Researcher: The target is a DUF1471 domain-containing protein from Enterobacterales: MFRKIGLLAVLSAAFSGYALAENISKDVELTGLKFADTANGLKNIIGTGTNKTDHEINMVMIKFNLLQNGQIIGQAVDMANHVEPGQSWKISAAYNSIALKPDSFRVTEVSVH

The starting nanobody, numbered sequentially rather than by an antibody scheme, is: EVQLVESGGGVVQPGGSLRLSCAASGSGFIIINMYWYRQAAGIERELIATIWFDGSTEYVDSVKGRFTISRDNSENTMYLQMNSLRAEDTGLYYCAATAPSGINTDFYWGQGTLVTVSS

Computed backbone of the complex, before any changes:
Amino acid sequence: MFRKIGLLAVLSAAFSGYALAENISKDVELTGLKFADTANGLKNIIGTGTNKTDHEINMVMIKFNLLQNGQIIGQAVDMANHVEPGQSWKISAAYNSIALKPDSFRVTEVSVH
Amino acid sequence: EVQLVESGGGVVQPGGSLRLSCAASGSGFIIINMYWYRQAAGIERELIATIWFDGSTEYVDSVKGRFTISRDNSENTMYLQMNSLRAEDTGLYYCAATAPSGINTDFYWGQGTLVTVSS
Repeated sequence: MFRKIGLLAVLSAAFSGYALAENISKDVELTGLKFADTANGLKNIIGTGTNKTDHEINMVMIKFNLLQNGQIIGQAVDMANHVEPGQSWKISAAYNSIALKPDSFRVTEVSVH
Repeated sequence: EVQLVESGGGVVQPGGSLRLSCAASGSGFIIINMYWYRQAAGIERELIATIWFDGSTEYVDSVKGRFTISRDNSENTMYLQMNSLRAEDTGLYYCAATAPSGINTDFYWGQGTLVTVSS
């Protein structure tokens, strides 16, 4: 468990409080959200989503604002289909860009259908 | 499974115009982000235009004001209108998109369409 981080003010807020503060839907839980580069060179926000309901979610959409120095500079979106009750999926919200260099992100929408 | 098919490439004189299309099939109209990449001979494939889910766009400086990316959700098609073409625009043009593949979102490539700008 690596909850203790060298830049405590930034990383602690981003790691533990950040995941909890960004769950804006009772039907899904979002955990472990972070920036990552994938093997294909894609720029991503990755993490884990979990269906907290007792029924299948036909589609869930998660929207993120990309931030640089506190300003919104773009958006990223993840979608998942047919998520069984209690099941988790891998969040992968690509934001490949020519010029955007986000330093943080914020969940702005979780739509469940 | 999403399939992307580009069309509209060809040979054109400097100063001319071409309109590229990228038709998506499979997942229907839920395509998240769409992109155009370009690969010139001897150079790595580079991102030149993006249209995000919210409709906002981004362009590399060398094509700003000359190229316009757009999407038609009713046709599941993206376009690249290329005006004032230059010899340096010659290359293989790829569309790409992110879309759900079952439970997870994946990144898809088209096959590419060749654009040649020559006198």

Modeller: The structures and binding outcomes here are all computed predictions, not measurements.

Researcher: With the starting nanobody as the template, is complex formation favoured or disfavoured by Ile103Tyr in CDR3?

Modeller: Disfavoured, in the prediction. Ile103 rests against the target's Val83 and Trp89. Tyrosine keeps Trp89 but trades Val83 for Gln87, and the binder's Asn104 loses its hydrogen bond to the backbone of target Lys90. The larger ring may fit this hydrophobic patch poorly.

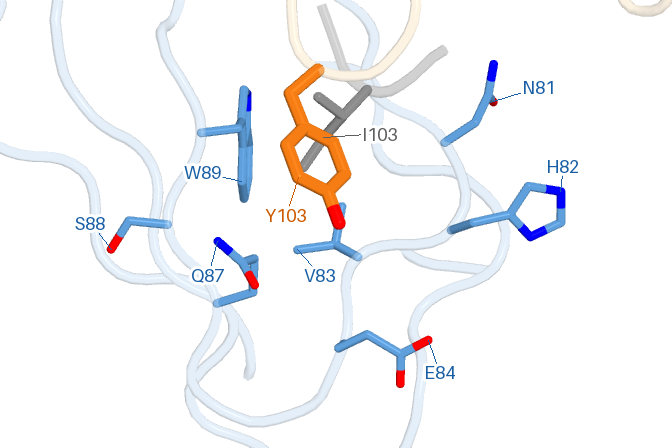
Ile103Tyr is shown with the old side chain in gray, the new one in orange, and target residues including Val83, Gln87 and Trp89 in blue. These views use one predicted model apiece and draw its polar contacts as dashes; the text follows the consensus of the predictions, so the two can differ.

Researcher: Does Ile103Leu sacrifice binding strength?

Modeller: No, predicted strength is preserved, and the template stays as it is. Leucine, also aliphatic, holds the target's Val83 and Trp89 and adds Gln87. The hydrogen bond from binder Asn104 disappears here too, so that loss alone is unlikely to explain the tyrosine result.

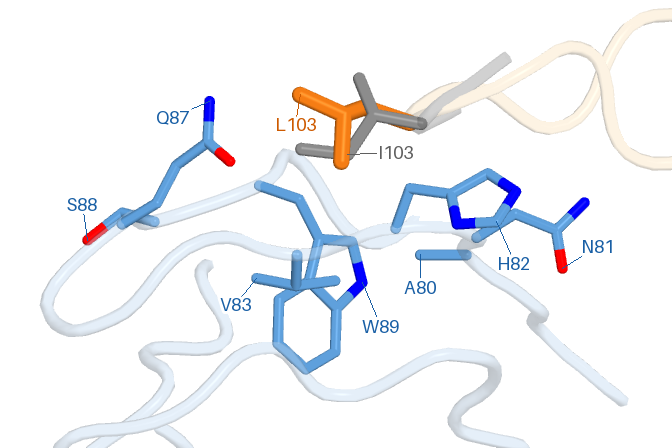
Ile103Leu is shown beside the target's Val83, Gln87 and Trp89.

Researcher: Does Asp54Tyr in CDR2 leave binding unchanged?

Modeller: Yes, modelled binding is about the same, so aspartate stays. It only grazes the target's Gln75, whereas tyrosine lies against both Gln75 and Lys63. Added contact with these flexible, polar side chains apparently brings little.

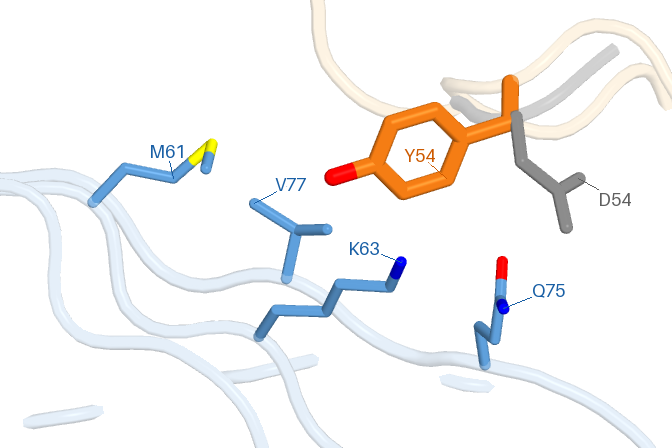
Asp54Tyr is shown with the target's Met61, Lys63, Gln75 and Val77.

Researcher: Is binding impaired by Ile103Lys?

Modeller: Yes, it is predicted to be impaired. Lysine contacts the target's Gln87 but gives up both Val83 and Trp89. A charged side chain is probably a poor substitute for isoleucine on that nonpolar surface.

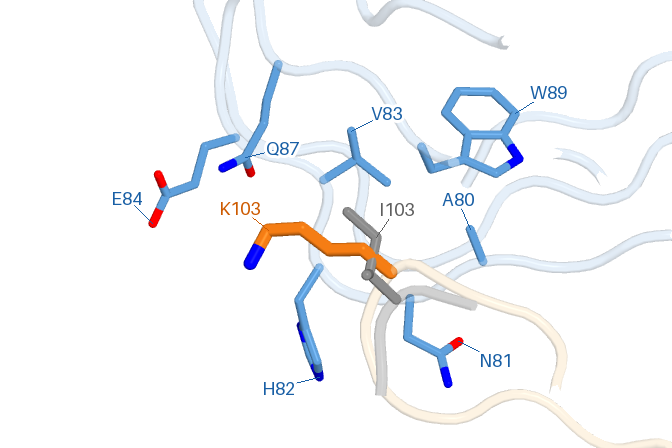
Ile103Lys is shown near the target's Val83, Glu84, Gln87 and Trp89.

Researcher: Does the CDR3 variant Asn104Gly bind more tightly or more loosely than the template?

Modeller: More loosely, as modelled. Asparagine hydrogen-bonds to the backbone of target Lys90, while glycine only brushes Met79, Ala80 and Lys90. The binder's Ile103 also comes off target Val83, suggesting that glycine loosens the loop as well as removing a bond.

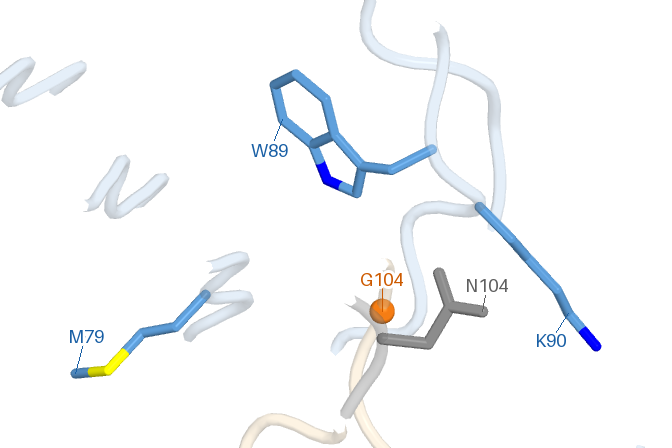
Asn104Gly is shown with the target's Met79, Trp89 and Lys90.

Researcher: Is complex formation favoured or disfavoured by Thr105Asn, also in CDR3?

Modeller: It is predicted to be disfavoured. Threonine hydrogen-bonds to the target's Asp78 and the backbone of Met79; asparagine bonds to the Ser92 backbone instead. The binder's Ile103 and Asn104 also lose their respective holds on target Val83 and Lys90, so the longer polar group may pull the loop out of position.

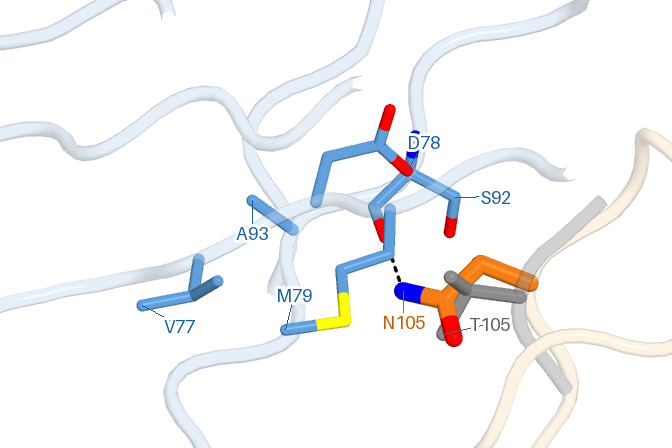
Thr105Asn is shown among the target's Asp78, Met79 and Ser92.

Researcher: Does Asn33Met in CDR1 sacrifice binding strength?

Modeller: Yes, predicted strength falls. Methionine touches target Ala94 but cannot replace asparagine's hydrogen bond to its backbone. The nanobody shifts, and its Tyr35 and Tyr37 lose their interactions with target Asn96. New contacts from binder Gly28, Trp52 and Asp54 apparently do not compensate, which suggests that Asn33 helps set the orientation.

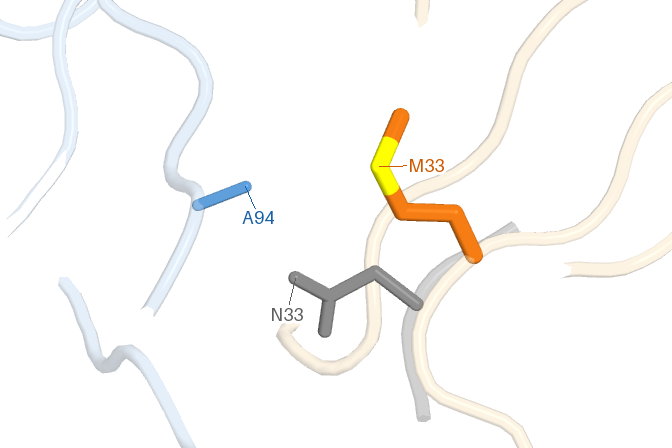
Asn33Met is shown next to the target's Ala94.

Researcher: Does Ile103Pro leave binding unchanged?

Modeller: No, computed binding goes down. Proline loses the target's Val83 and only skims Trp89 and nearby residues. Of the side chains tried here, the two that reach Val83 fare best, so this template seems to depend on that packing.

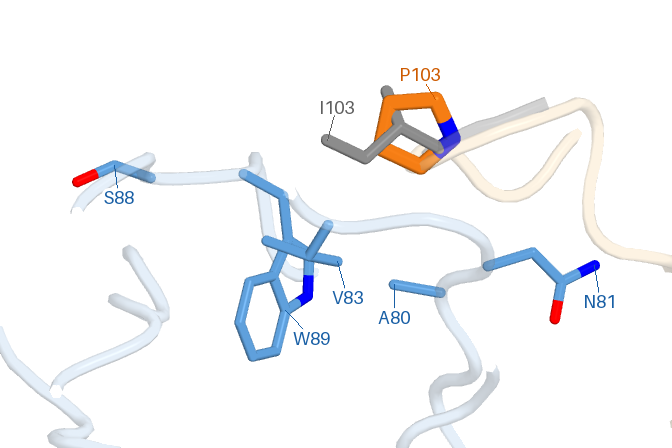
Ile103Pro is shown with the target's Asn81, Val83 and Trp89.

Researcher: Is binding impaired by Pro100Leu in CDR3?

Modeller: Not at all; it is predicted to be enhanced, and this variant becomes the template. Proline contacts target Met79, while leucine spans Met79, Ala80 and Asn81. The backbones of binder Gly102 and Ile103 now hydrogen-bond to target Asn81, and that of Thr105 to Met79, although Ile103 leaves the Val83 and Trp89 patch. Removing proline's constraint plausibly lets the loop pair with the target strand.

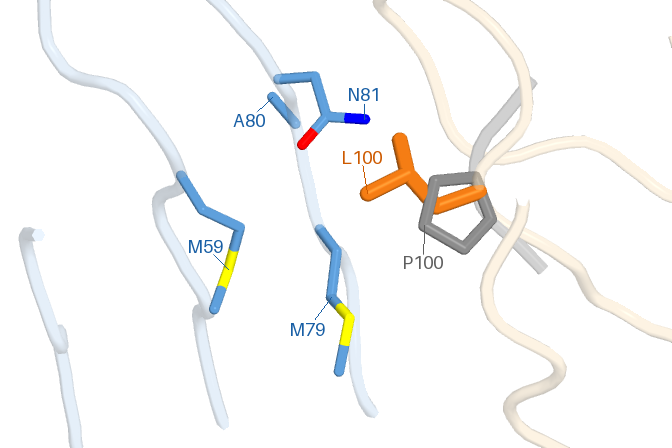
Pro100Leu is shown against the target's Met59, Met79, Ala80 and Asn81.

Researcher: With Leu100 in the binder, does the Asn104Gly variant bind more tightly or more loosely?

Modeller: More loosely again, by prediction. The bond to target Lys90 goes, leaving faint contact with Met79 and Ala80, and binder Thr105 loses its backbone pairing with Met79. In both settings, asparagine appears to steady its neighbours.

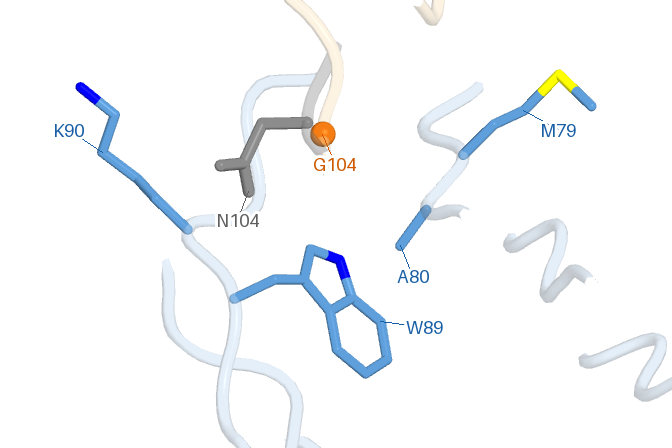
Asn104Gly is shown beside the target's Met79, Ala80, Trp89 and Lys90.

Researcher: On this template, is complex formation favoured or disfavoured by Ile103Leu?

Modeller: Neither; predicted formation is unaffected, and isoleucine stays. Leucine keeps the backbone hydrogen bond with target Asn81 and adds packing against Val83, Gln87 and Trp89. That patch seems to matter less once the loop is held through its backbone.

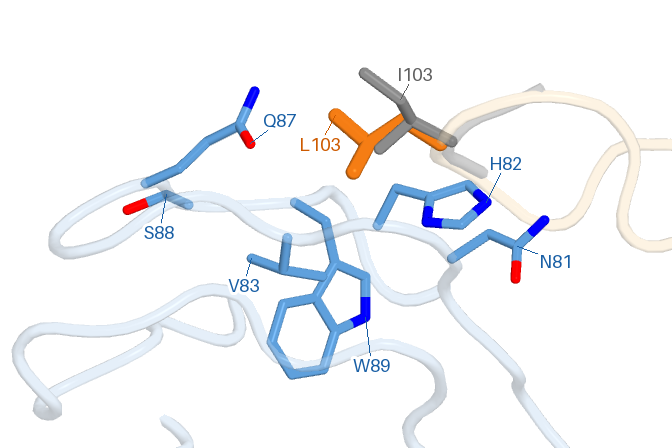
Ile103Leu is shown with the target's Asn81, Val83, Gln87 and Trp89.

Researcher: Does Ile103Pro sacrifice binding strength on this template?

Modeller: No, modelled strength is preserved, though without a gain to carry forward. Proline retains the backbone bond with target Asn81, presumably through its carbonyl, since it has no amide hydrogen. The mutation that hurt earlier is now tolerated, probably because isoleucine no longer supplies packing that could be lost.

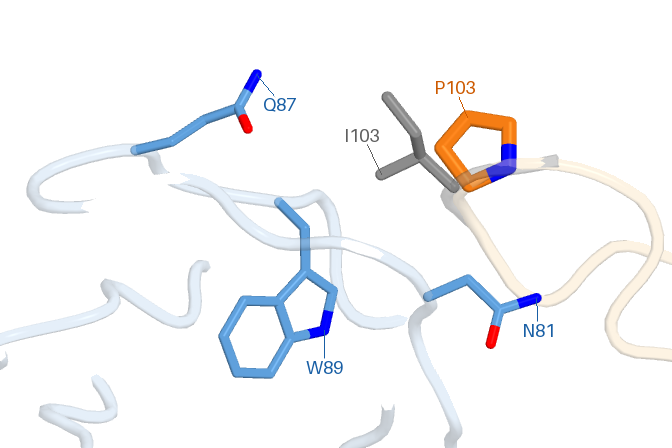
Ile103Pro is shown near the target's Asn81, Gln87 and Trp89.

Researcher: Does Trp52Glu in CDR2 leave binding unchanged?

Modeller: No, predicted binding goes up, and Glu52 joins the template. Tryptophan lies against the target's Tyr95, Ser97 and Leu100. Glutamate instead contacts Asn96 and hydrogen-bonds to its backbone, while binder Ile32 loses target Val77. A smaller, polar residue may suit this spot better than a bulky ring.

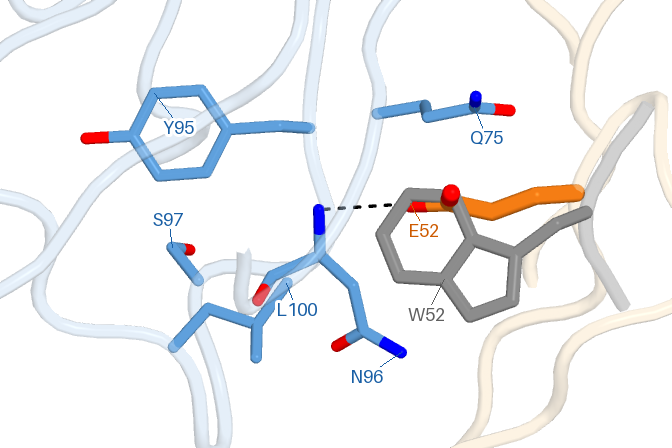
Trp52Glu is shown with the target's Tyr95, Asn96, Ser97 and Leu100.

Researcher: Is binding impaired by the neighbouring mutation Phe53Met?

Modeller: Yes, impaired in the prediction. Phenylalanine sits against target Met79, whereas methionine finds no stable contact. Binder Asn33 loses its bond to target Ala94, and Glu52 its hold on Asn96. The rigid ring may brace this region in a way that a flexible hydrophobic chain cannot.

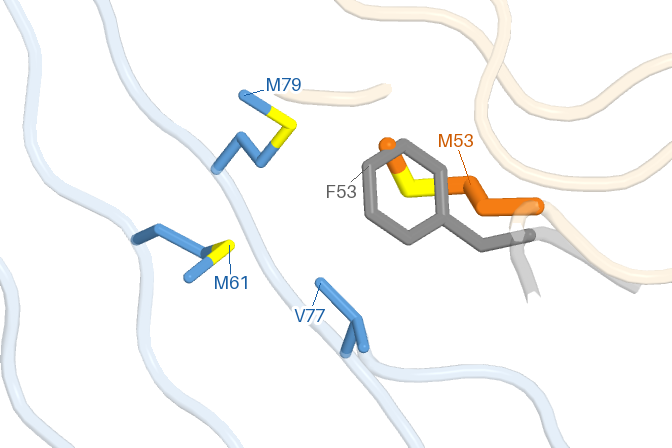
Phe53Met is shown beside the target's Met61, Val77 and Met79.

Researcher: Does the CDR1 variant Ile32Phe bind more tightly or more loosely than the template?

Modeller: Far more loosely, as predicted. Both side chains touch target Met79, but with phenylalanine the binder's Ile30 loses Met79, Asn33 loses its bond to Ala94, and Glu52 stops packing against Asn96. Binder Tyr37 does gain contact with target Asn40, but the ring probably crowds a closely fitted patch.

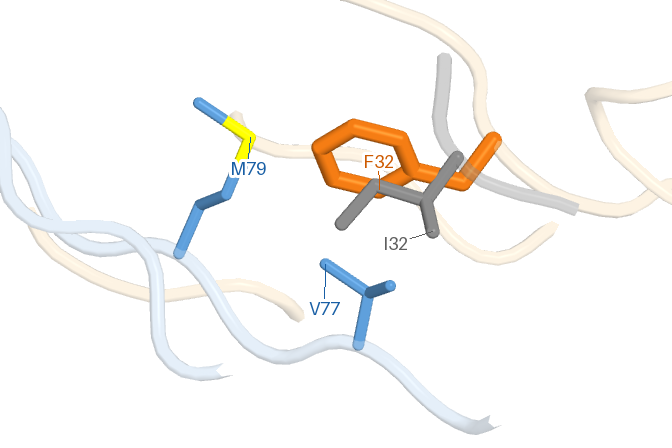
Ile32Phe is shown with the target's Val77 and Met79.

Researcher: Is complex formation favoured or disfavoured by Glu52Asn?

Modeller: Strongly favoured in the prediction, making this variant the template. Asparagine gives up glutamate's interactions with target Asn96 and makes no lasting contact itself, so its own contacts do not explain the gain. Elsewhere, binder Ile32 regains target Val77, and framework residues Tyr37 and Leu47 settle against target Asn40 and Gly41, while binder Leu47, Glu58 and Val60 leave target Ile98. Shrinking position 52 from tryptophan to glutamate to asparagine may let the surrounding surface seat better.

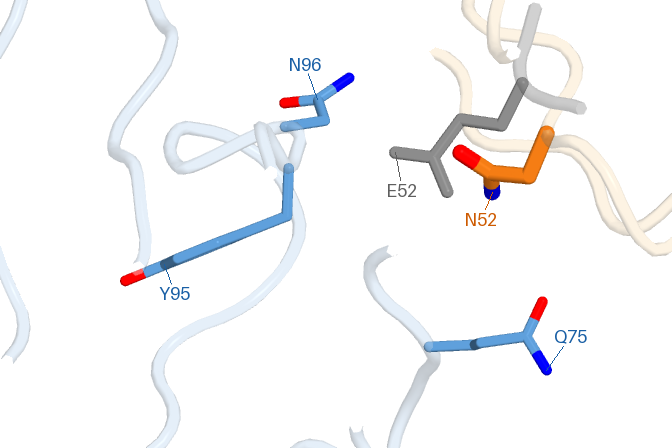
Glu52Asn is shown near the target's Gln75, Tyr95 and Asn96.

Researcher: Does Ile103Thr sacrifice binding strength?

Modeller: No, expected strength is preserved, and the template keeps isoleucine. Threonine maintains the backbone bond with target Asn81, consistent with the side chain now mattering little. Binder Thr105 gains a hydrogen bond to target Asp78 without a clear benefit.

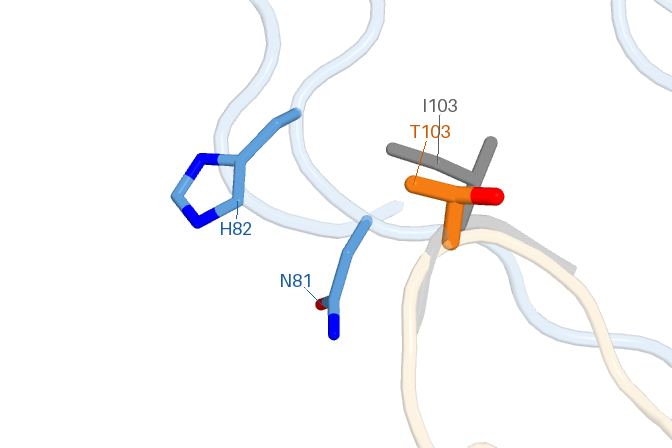
Ile103Thr is shown beside the target's Asn81 and His82.

Researcher: Which design is best overall?

Modeller: The one carrying Pro100Leu and Trp52Asn, which is predicted to bind far better than the starting nanobody, with a confidently modelled interface: EVQLVESGGGVVQPGGSLRLSCAASGSGFIIINMYWYRQAAGIERELIATINFDGSTEYVDSVKGRFTISRDNSENTMYLQMNSLRAEDTGLYYCAATALSGINTDFYWGQGTLVTVSS

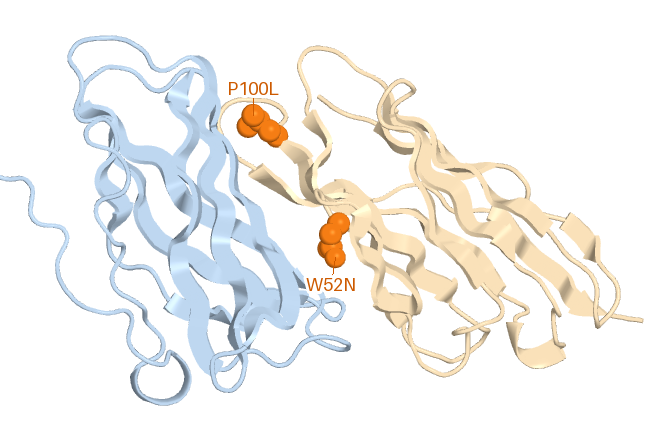
The whole final complex is shown with the target in pale blue, the binder in pale orange, and the Trp52Asn and Pro100Leu side chains as orange spheres.

Researcher: What does this target want from a binder?

Modeller: The predictions favour a fitted hydrophobic cluster around target Met79, made by the binder's Ile30, Ile32, Phe53 and Leu100, with Phe53 also covering target Met61, Lys63 and Val77. Shape counts: isoleucine is preferred at 32, an aromatic ring at 53, and leucine over proline at 100.

They also favour CDR3 running along the target strand, with backbone hydrogen bonds from binder positions 102, 103 and 105 to target Asn81 and Met79. Short polar side chains on binder Asn33, Asn104 and Thr105 add bonds to the target backbone, and position 52 does best with small, neutral asparagine. The framework contributes through Tyr37, Leu47 and Trp109, around target Asn40 and Gly41.

The predictions argue against bulk at binder positions 32 and 52, methionine at 33 or 53, glycine at 104 and asparagine at 105. Position 103 prefers isoleucine or leucine while its side chain holds the loop against target Val83 and Trp89, but tolerates proline or threonine once its backbone pairs with Asn81.